# Walking an antibody across a DUF4258 domain, one substitution at a time

The target is a DUF4258 domain-containing protein from an unclassified member of Candidatus Omnitrophota.

Target sequence: MVLKFEPWGDDPIFEWDEHNQEKIWIHGIRDFEAEECFENKHFVVPHPKAKSQPEKYRDRFIVRGITEGGRKLLVVVQHKAGTTVRVITAWEE

Starting antibody Fv, with heavy and light chains each numbered sequentially from their own first residue: VH: EVQLQQSGVELVRAGSSVKMSCKASGYTFTDHDINWVKQRPGQGLEWIGYNTPSDDIITYNEKFKGKTTLTVDKSSNTAYMQLRSLTSEDSAVYFCARPPSEDLGNFLGYWGQGTTLTVSS VL: DIQMTQIPSSLSASLGDRVSISCRASQDLSFLLNWYQQKPDGTIKLLIYFANTLQSGVPSRFSGSGSGTDYSLTISNLEQEDIATYFCQQAYDDSLTFGGGTKLEIK

Computed backbone of the complex, before any changes:
């Protein structure tokens, strides 16, 4: 179930606004740290609710990765059009 | 501090119904699912279902769909579970539980203390 | 539903021992597996999530391992407070299946 090809490709474009930046900042995580997880060692799995609530979750994924500073993160994302990724939430493991 | 405070012990007759509560505090109630879990005496854990308060969605384990009704009251930050047509098989401890994140509802990070239900004939 | 097989159903060990509990799933969970502790008074807490990440406040003598269909919980240097029943749980889909539990006693 770990994906071999990530839906956003090798070079995702991140969609940030004040809402999702503030949401992860509540957990002490900066936007660049969430992005670093895509550049460093990581893996991606489909969201567990994708089948039961497809309207909300079919395009959502969980990324388990590591920041440049060595923080291990779980990042929930939504694949938008093309290579665009929106971070929904994140927390440190 | 996240807390889930459950209602007290219930002793009820077979054939009747019961409604138990789970009052949430320490977080924004609509941000997280509330799950319910059953544990019969000396047995394991069985997931019943969850409410998603932000969207008013209820997801049931199919086994419990005809037995239970899950509701929430957003004004009091309280989730409710009603069990109907009670039998001895419903005697159990019932837990409410909340995930650590709104998008990881299958991780049960915070648990209530449990409500013990005893169904008498 | 994803079936979860937990072994052993009970075990007895001495203080200071190292014990391991096995959890096997009917399909690949991709590390979406959690471990819970239920104390004798009935209270439940999350110990380990995503197969091997310790929940905040959990002693480092607890560890999780495994991948695919096979996972383990290890408790090193067993202490009196570790008397509990331990459950694994798949977090892979919305069926939230638990293992049958392992009752740990100190002899």
């Amino acid at each position: 179930m770990v994906l071999k090809f990530e839906p956003w490709g090798d070079d995702p474009i991140f969609e940030w606004d004040e809402h999702n930046q503030e949401k992860i900042w509540i957990h002490g995580i900066r936007d660049f740290e969430a992005e670093e997880c895509f550049e460093n060692k990581h893996f991606v799995v489909p969201h567990p609710k994708a089948k039961s609530q497809p309207e909300k979750y079919r395009d959502r994924f969980i990324v388990r990765g590591i920041t440049e500073g060595g923080r291990k993160l779980l990042v929930v994302v939504q694949h938008k059009a093309g290579t665009t990724v929106r971070v929904i939430t994140a927390w440190e493991e | 501090e996240v807390q889930l405070q459950q209602s007290g012990v219930e002793l009820v007759r077979a054939g009747s119904s019961v409604k138990m509560s789970c009052k949430a505090s320490g977080y924004t109630f609509t941000d997280h699912d509330i799950n319910w879990v059953k544990q019969r005496p000396g047995q394991g854990l069985e997931w019943i279902g969850y409410n998603t308060p932000s969207d008013d969605i209820i997801t049931y384990n199919e086994k419990f769909k005809g037995k239970t009704t899950l509701t929430v009251d957003k004004s009091s930050n309280t989730a409710y579970m009603q069990l109907r047509s009670l039998t001895s098989e419903d005697s159990a401890v019932y837990f409410c539980a909340r995930p650590p994140s709104e998008d990881l509802g299958n991780f049960l990070g915070y648990w209530g203390q449990g409500t013990t239900l005893t169904v008498s004939s | 539903d994803i079936q979860m097989t937990q072994i052993p159903s009970s075990l007895s060990a001495s203080l200071g021992d190292r014990v391991s509990i096995s959890c096997r799933a009917s399909q690949d969970l991709s590390f979406l597996l959690n471990w819970y502790q239920q104390k004798p008074d009935g209270t439940i807490k999350l110990l380990i999530y995503f197969a091997n990440t310790l929940q905040s406040g959990v002693p480092s003598r607890f560890s999780g391992s495994g991948s695919g269909t096979d996972y383990s919980l290890t408790i090193s240097n067993l202490e009196q407070e570790d008397i509990a029943t331990y459950f694994c749980q798949q977090a892979y889909d919305d069926s939230l299946t638990f293992g049958g539990g392992t009752k740990l006693e100190i002899k």

Every structure and every effect described below was computed, the effects being judged from how well a modelled interface scored, and no experiment has confirmed any of them.

## 1. Heavy G105E

The first step replaced the glycine at heavy position 105, in CDR-H3, with glutamate. This substitution was computed to be strongly unfavorable, so the starting design remained the reference.

In the reference, heavy G105 only grazed K49, a lysine in a target loop. Heavy E105 did much more on paper: it formed a salt bridge with K49 and lay against both K49 and its loop neighbor H47. Yet the backbone hydrogen bond from heavy D103 to target H47 disappeared. A likely reason is size: glycine has no side chain, and this part of the loop may have little room for one. A new salt bridge, even one with sensible charges, does not guarantee a better interface.

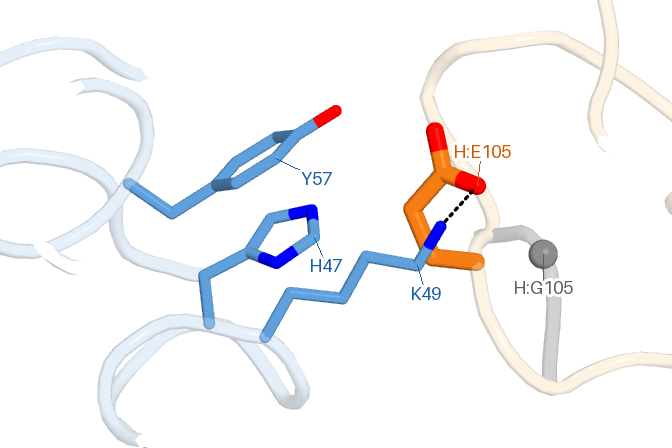
Close-up of heavy G105E with target residues H47, K49 and Y57; the old side chain is gray, the new one orange and the target's residues blue. Here and below, any dashes link polar atoms that lie close in one sampled model; some don't hold up in repeat predictions, and the text doesn't count them.

## 2. Light D28N

Next came light position 28, in CDR-L1, where aspartate became asparagine. The substitution was predicted to be harmless, with affinity about level with the reference, which therefore stayed unchanged.

Light D28 had only a marginal contact with M1, at the start of the target chain, and light N28 had no lasting contact with the target at all. Asparagine is close to aspartate in size but carries no charge. Since the original side chain was doing so little at the interface, it is reasonable to infer that its charge had little to contribute here.

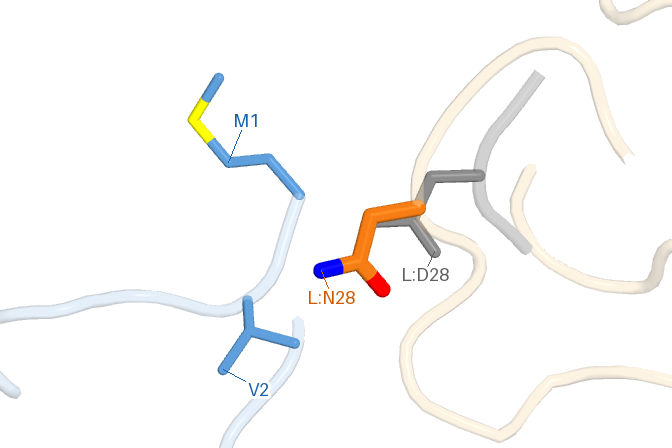
Close-up of light D28N with target residues M1 and V2.

## 3. Light N52D

This step made the opposite kind of change, turning an asparagine into aspartate at light position 52, in CDR-L2. Predicted affinity increased, and the design with light D52 became the new reference.

Light N52 had made a hydrogen bond to R64, an arginine on a target strand. Light D52 replaced it with a salt bridge to the same residue. The probable benefit is charge: a negative side chain suits a positive arginine better than a neutral one does. The match was not perfect, because light D52 also sat near E93, a target residue that is negative too.

Other contacts shifted at the same time. Light F31 gained contact with V45 and R64, while heavy E102 lost its salt bridge with K23, heavy D103 its contact with V76, and light F50 its contact with I62.

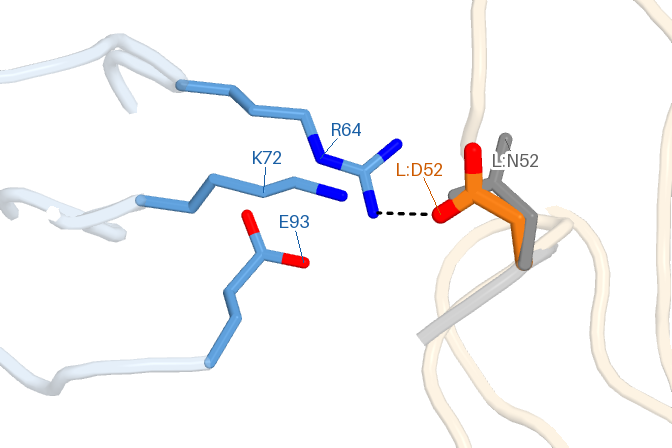
Close-up of light N52D with target residues R64, K72 and E93.

## 4. Heavy G105Q with light S30Y

Two substitutions were made together: glutamine for glycine at heavy 105, in CDR-H3, and tyrosine for serine at light 30, in CDR-L1. The pair was expected to hurt badly, and the reference from step 3 was kept.

In that reference, heavy G105 came only loosely near H47. Light S30 was busier, with its side chain hydrogen-bonded to the backbone of M1 and V2 and resting against both residues. For the double variant, the model could not settle on a reliable placement of the antibody, so there are no new contacts to interpret. Nor can the harm be divided between the two substitutions from this result alone.

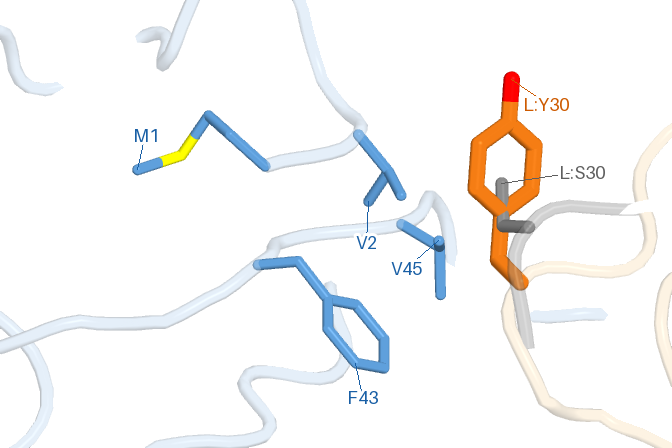
Close-up of light S30Y with target residues M1, V2, F43 and V45.

## 5. Light S30Y

Here the tyrosine at light position 30 was tried by itself. It was computed to be unfavorable, though less severely than the pair in step 4, and the reference did not change.

This time the contacts could be read. Light S30 had held the backbone of M1 and V2 through hydrogen bonds. Light Y30 gave those up and lay against F43 and V45, on a neighboring target strand. Light F31 lost its contact with V45, and light Y92 lost a hydrogen bond to the backbone of M1. The larger aromatic ring found greasy partners, but probably at the price of the small polar side chain's hydrogen bonds.

The comparison also shows that light S30Y was predicted to be harmful without any help from heavy 105. Whether heavy G105Q added to the damage in the pair is likely but not isolated.

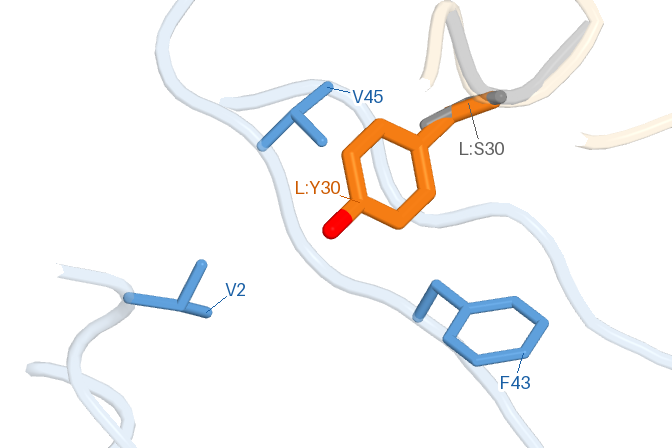
Close-up of light S30Y, with the old binder laid onto the new pose and target residues V2, F43 and V45.

## 6. Heavy D103N

At heavy position 103, in CDR-H3, aspartate gave way to asparagine. The substitution was expected to hurt, so heavy D103 stayed in the reference.

Heavy D103 had made a salt bridge with R60, an arginine on a target strand, along with a backbone hydrogen bond to H47 and contact with T89. Heavy N103 kept the backbone bond and the contact with T89, and even added V76, but only a hydrogen bond now linked it to R60. Losing the negative charge opposite an arginine is the likeliest cause of the decline. It is the reverse of step 3, where gaining such a charge accompanied an improvement.

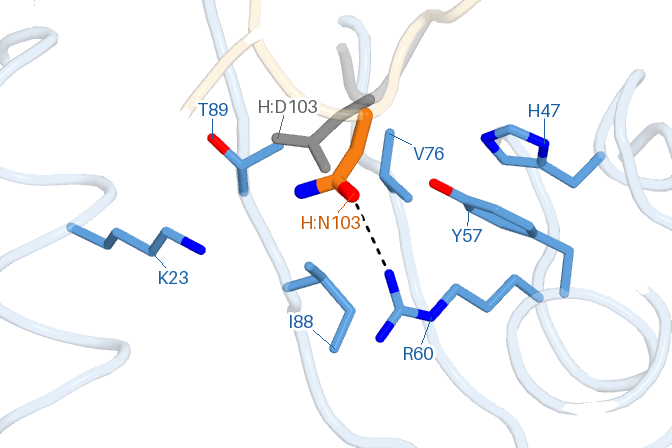
Close-up of heavy D103N with target residues K23, H47, Y57, R60, V76, I88 and T89.

## 7. Light D94E

Light position 94, in CDR-L3, went from aspartate to glutamate, which has the same charge on a longer side chain. Predicted affinity decreased sharply, and the reference was retained.

The contacts do not explain so large a drop. Light D94 had a hydrogen bond to S52, at a target helix, and lay against it; light E94 was modelled doing the same. Elsewhere, heavy Y50 gained contact with K49 and heavy D103 with V76. The extra length is the obvious difference, but how it might do harm is not visible in these contacts.

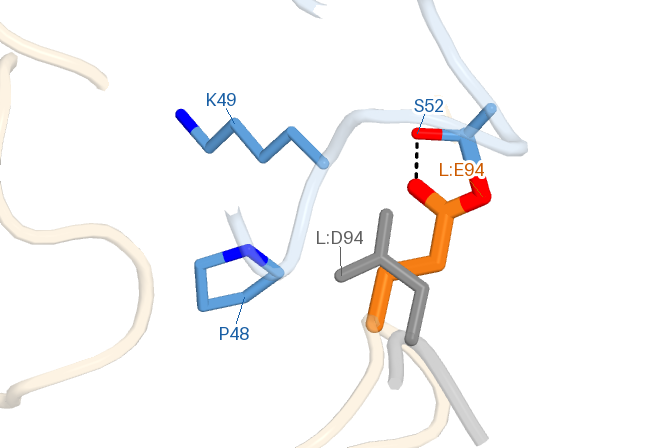
Close-up of light D94E with target residues P48, K49 and S52.

## 8. Heavy G105T

This step returned to heavy position 105, now with threonine, a smaller side chain than glutamate or glutamine. It was still predicted to be harmful, if less drastically than glutamate in step 1, and glycine remained in the reference.

Heavy T105 rested against K49, where heavy G105 had only brushed H47. Several contacts appeared elsewhere: heavy Y50 with K49, heavy E102 in a salt bridge with K23, and light L32 with P48. Light F31, however, lost V45 and R64. As with glutamate, more contact at position 105 did not bring a better prediction. The results are consistent with a spot that tolerates side chains poorly, whether charged or neutral.

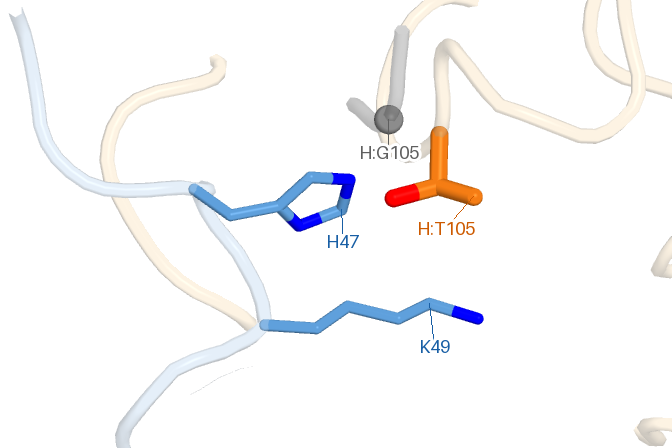
Close-up of heavy G105T with target residues H47 and K49.

## 9. Heavy S101F

Serine at heavy position 101, in CDR-H3, was exchanged for phenylalanine. The substitution was computed to be favorable, and heavy F101 was carried forward in a new reference.

Both side chains touched the same residue, W91, a tryptophan on a target strand. What changed was the nature of the contact: a small polar group was replaced by a large aromatic one, which is probably a better companion for tryptophan's broad, greasy surface.

The surroundings moved in both directions. Heavy Y50 gained contact with K49, heavy D55 a salt bridge with K56, and heavy L104 contact with I62. Heavy D103 lost T89, and light F31 lost V45 and R64.

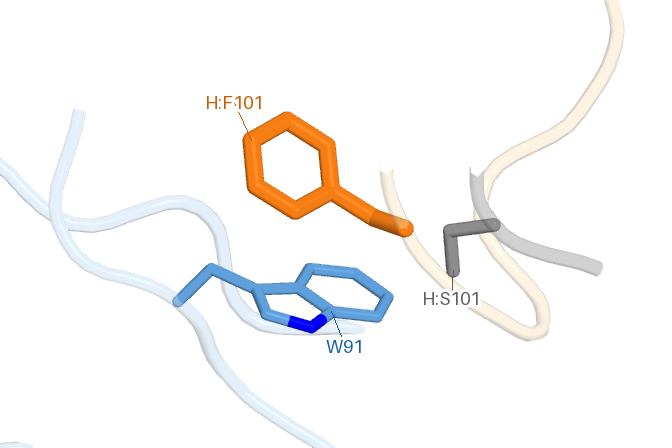
Close-up of heavy S101F with target residue W91.

## 10. Heavy T52E with heavy P100L

Two heavy-chain substitutions were combined: glutamate for threonine at position 52, in CDR-H2, and leucine for proline at position 100, in CDR-H3. Together they were expected to help, and both entered the new reference.

Heavy T52 had made only slight contact with K49 and Q53. Heavy E52 formed salt bridges with K49 and K56 and a hydrogen bond to Y57. A negative side chain between two lysines is a sound charge match, and it offers a plausible reason for the gain. Heavy position 100 had no lasting target contact before or after, but that does not prove the leucine was idle, since the two substitutions were never separated.

Nearby, heavy F101 reached L74, heavy E102 gained a hydrogen bond to H27, and heavy D103 gained one to H47. Heavy D103 lost a salt bridge with K23, and light S30 lost its contact with V2 beyond the hydrogen bond.

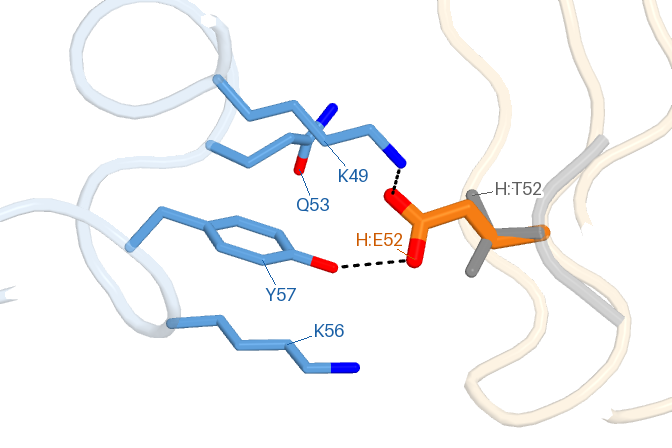
Close-up of heavy T52E with target residues K49, Q53, K56 and Y57.

## 11. Heavy F107V

Phenylalanine at heavy position 107, late in CDR-H3, was shortened to valine. No real change in affinity was predicted, and the reference kept its phenylalanine.

Neither side chain had a lasting contact with the target, which fits the neutral result. There was some reshuffling at a distance: heavy E52 touched Y57, heavy N106 touched P48 and light F31 touched V45, while light F50 lost its side-chain contacts with F43, I62 and R64. The prediction did not register a net gain or loss from these shifts.

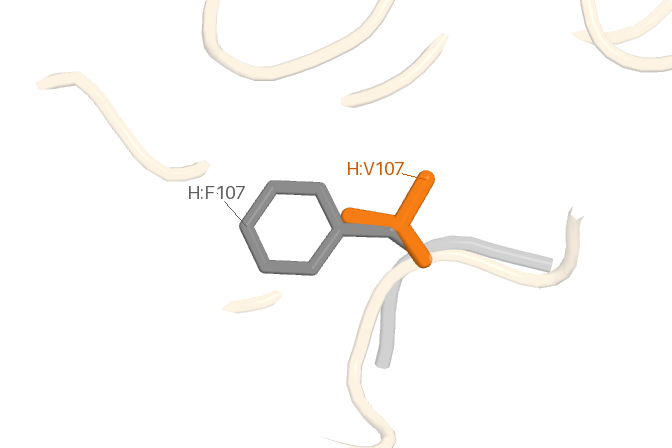
Close-up of heavy F107V, where no target residue is close enough to be drawn.

## 12. Light S30G

Light position 30 was revisited, this time with glycine in place of serine. The substitution was predicted to be harmful, and light S30 was kept.

The serine side chain had been hydrogen-bonded to the backbone of M1 and V2. Glycine has no side chain with which to make those bonds, and light G30 was left with only faint contact to the two residues. That loss is the likely reason for the decline, and it agrees with step 5, where tyrosine also gave up the same bonds.

Light D28 and light F31 picked up some contacts, but heavy F101 lost L74, heavy D103 lost its side-chain hydrogen bond to H47, and light F50 lost F43.

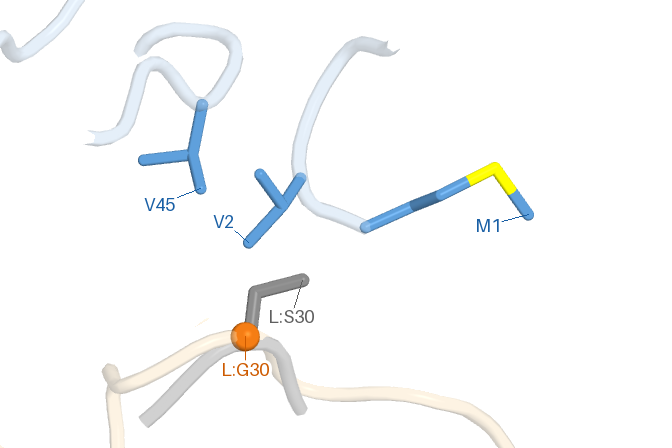
Close-up of light S30G with target residues M1, V2 and V45.

## 13. Heavy D103E

Heavy position 103 was tested again, now with glutamate, which keeps aspartate's charge but is longer. It was predicted to be harmless, roughly equal to the reference, and aspartate stayed.

Heavy E103 preserved the salt bridge with R60 and both hydrogen bonds to H47, and it added contact with V76 and T89. Heavy E102 lost its hydrogen bond to H27. Set beside the weaker asparagine of step 6, this suggests that the negative charge matters more here than the exact length of the side chain.

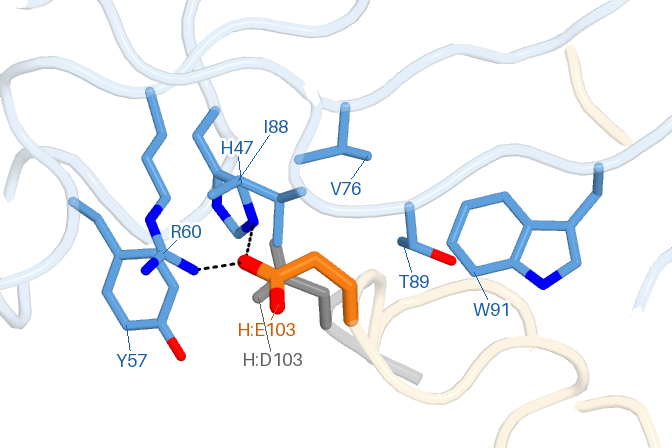
Close-up of heavy D103E with target residues H47, Y57, R60, V76, I88, T89 and W91.

## 14. Light L29I

Light position 29, in CDR-L1, changed from leucine to isoleucine. Predicted affinity held steady, and the reference was left as it was.

Neither residue had a lasting contact with the target, and no other contact was recorded as changing. The two side chains are equally greasy and nearly equal in size, so a neutral outcome is unsurprising.

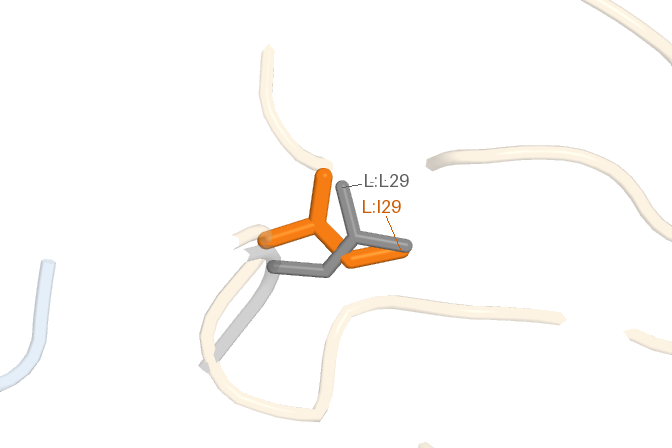
Close-up of light L29I, where no target residue is close enough to be drawn.

## 15. Heavy L104I

The same exchange, leucine to isoleucine, was made at heavy position 104, in CDR-H3. It too was computed to be neutral, and heavy L104 remained in the reference.

Heavy L104 touched H47, I62, V76 and W91; heavy I104 kept only I62 and V76. Heavy E102 also lost its hydrogen bond to H27, and light D94 its contact with S52. The contacts alone would have suggested some loss. Perhaps the retained greasy character was enough, though that remains a guess.

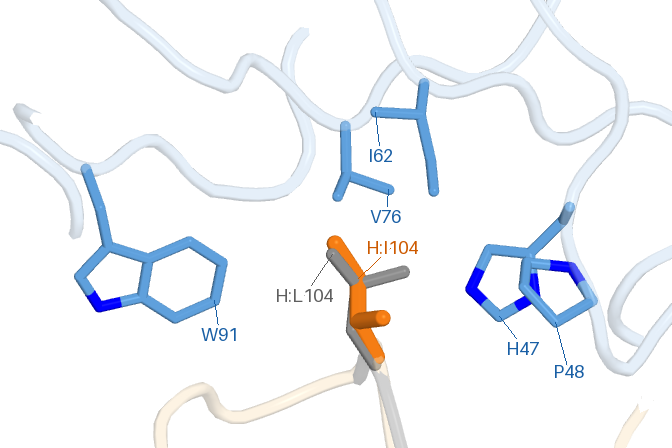
Close-up of heavy L104I with target residues H47, P48, I62, V76 and W91.

## The resulting design

The overall best was the reference established in step 10. It carries light N52D, heavy S101F, heavy T52E and heavy P100L, and its predicted affinity is much higher than that of the starting design.

Final antibody Fv, heavy and light chains: VH: EVQLQQSGVELVRAGSSVKMSCKASGYTFTDHDINWVKQRPGQGLEWIGYNEPSDDIITYNEKFKGKTTLTVDKSSNTAYMQLRSLTSEDSAVYFCARPLFEDLGNFLGYWGQGTTLTVSS VL: DIQMTQIPSSLSASLGDRVSISCRASQDLSFLLNWYQQKPDGTIKLLIYFADTLQSGVPSRFSGSGSGTDYSLTISNLEQEDIATYFCQQAYDDSLTFGGGTKLEIK

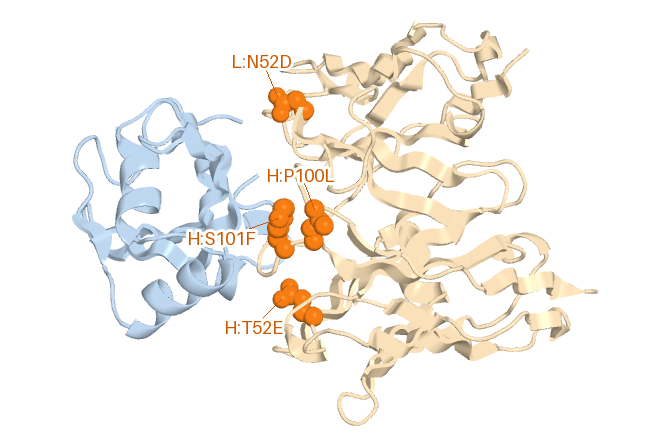
The whole final complex, with the target in pale blue, the binder in pale orange and the side chains that differ from the start as orange spheres.

## What this target wants from a binder

The predictions favor negative side chains opposite the target's positive patches. Heavy 103 should carry a negative charge to face R60, with aspartate and glutamate about equal and asparagine worse. Light 52 favors aspartate facing R64, despite E93 nearby. Glutamate at heavy 52 looks well suited to K49 and K56, but its benefit was seen only together with heavy P100L. Heavy D33 and D55 also pair with these lysines in the final model, although neither was varied.

On the strand surface around W91, the predictions favor greasy side chains: a large aromatic at heavy 101, and leucine or isoleucine at heavy 104. Light F50, also never varied, adds contacts with F43, I62, R64 and L74.

Near M1 and V2, light 30 favors a small side chain that can hydrogen-bond to the target's backbone; serine was preferred over both tyrosine and glycine. Light 94 favors aspartate over the longer glutamate, for reasons the contacts leave open.

The clearest thing to avoid is a side chain at heavy 105. Glutamate and threonine were each predicted to be harmful there, and glutamine appeared only in a harmful pair. Light 28 and 29 and heavy 107 tolerated the single changes tried, so they seem to offer less leverage. Above all, a new contact is worth having only if the rest of the interface can accommodate it.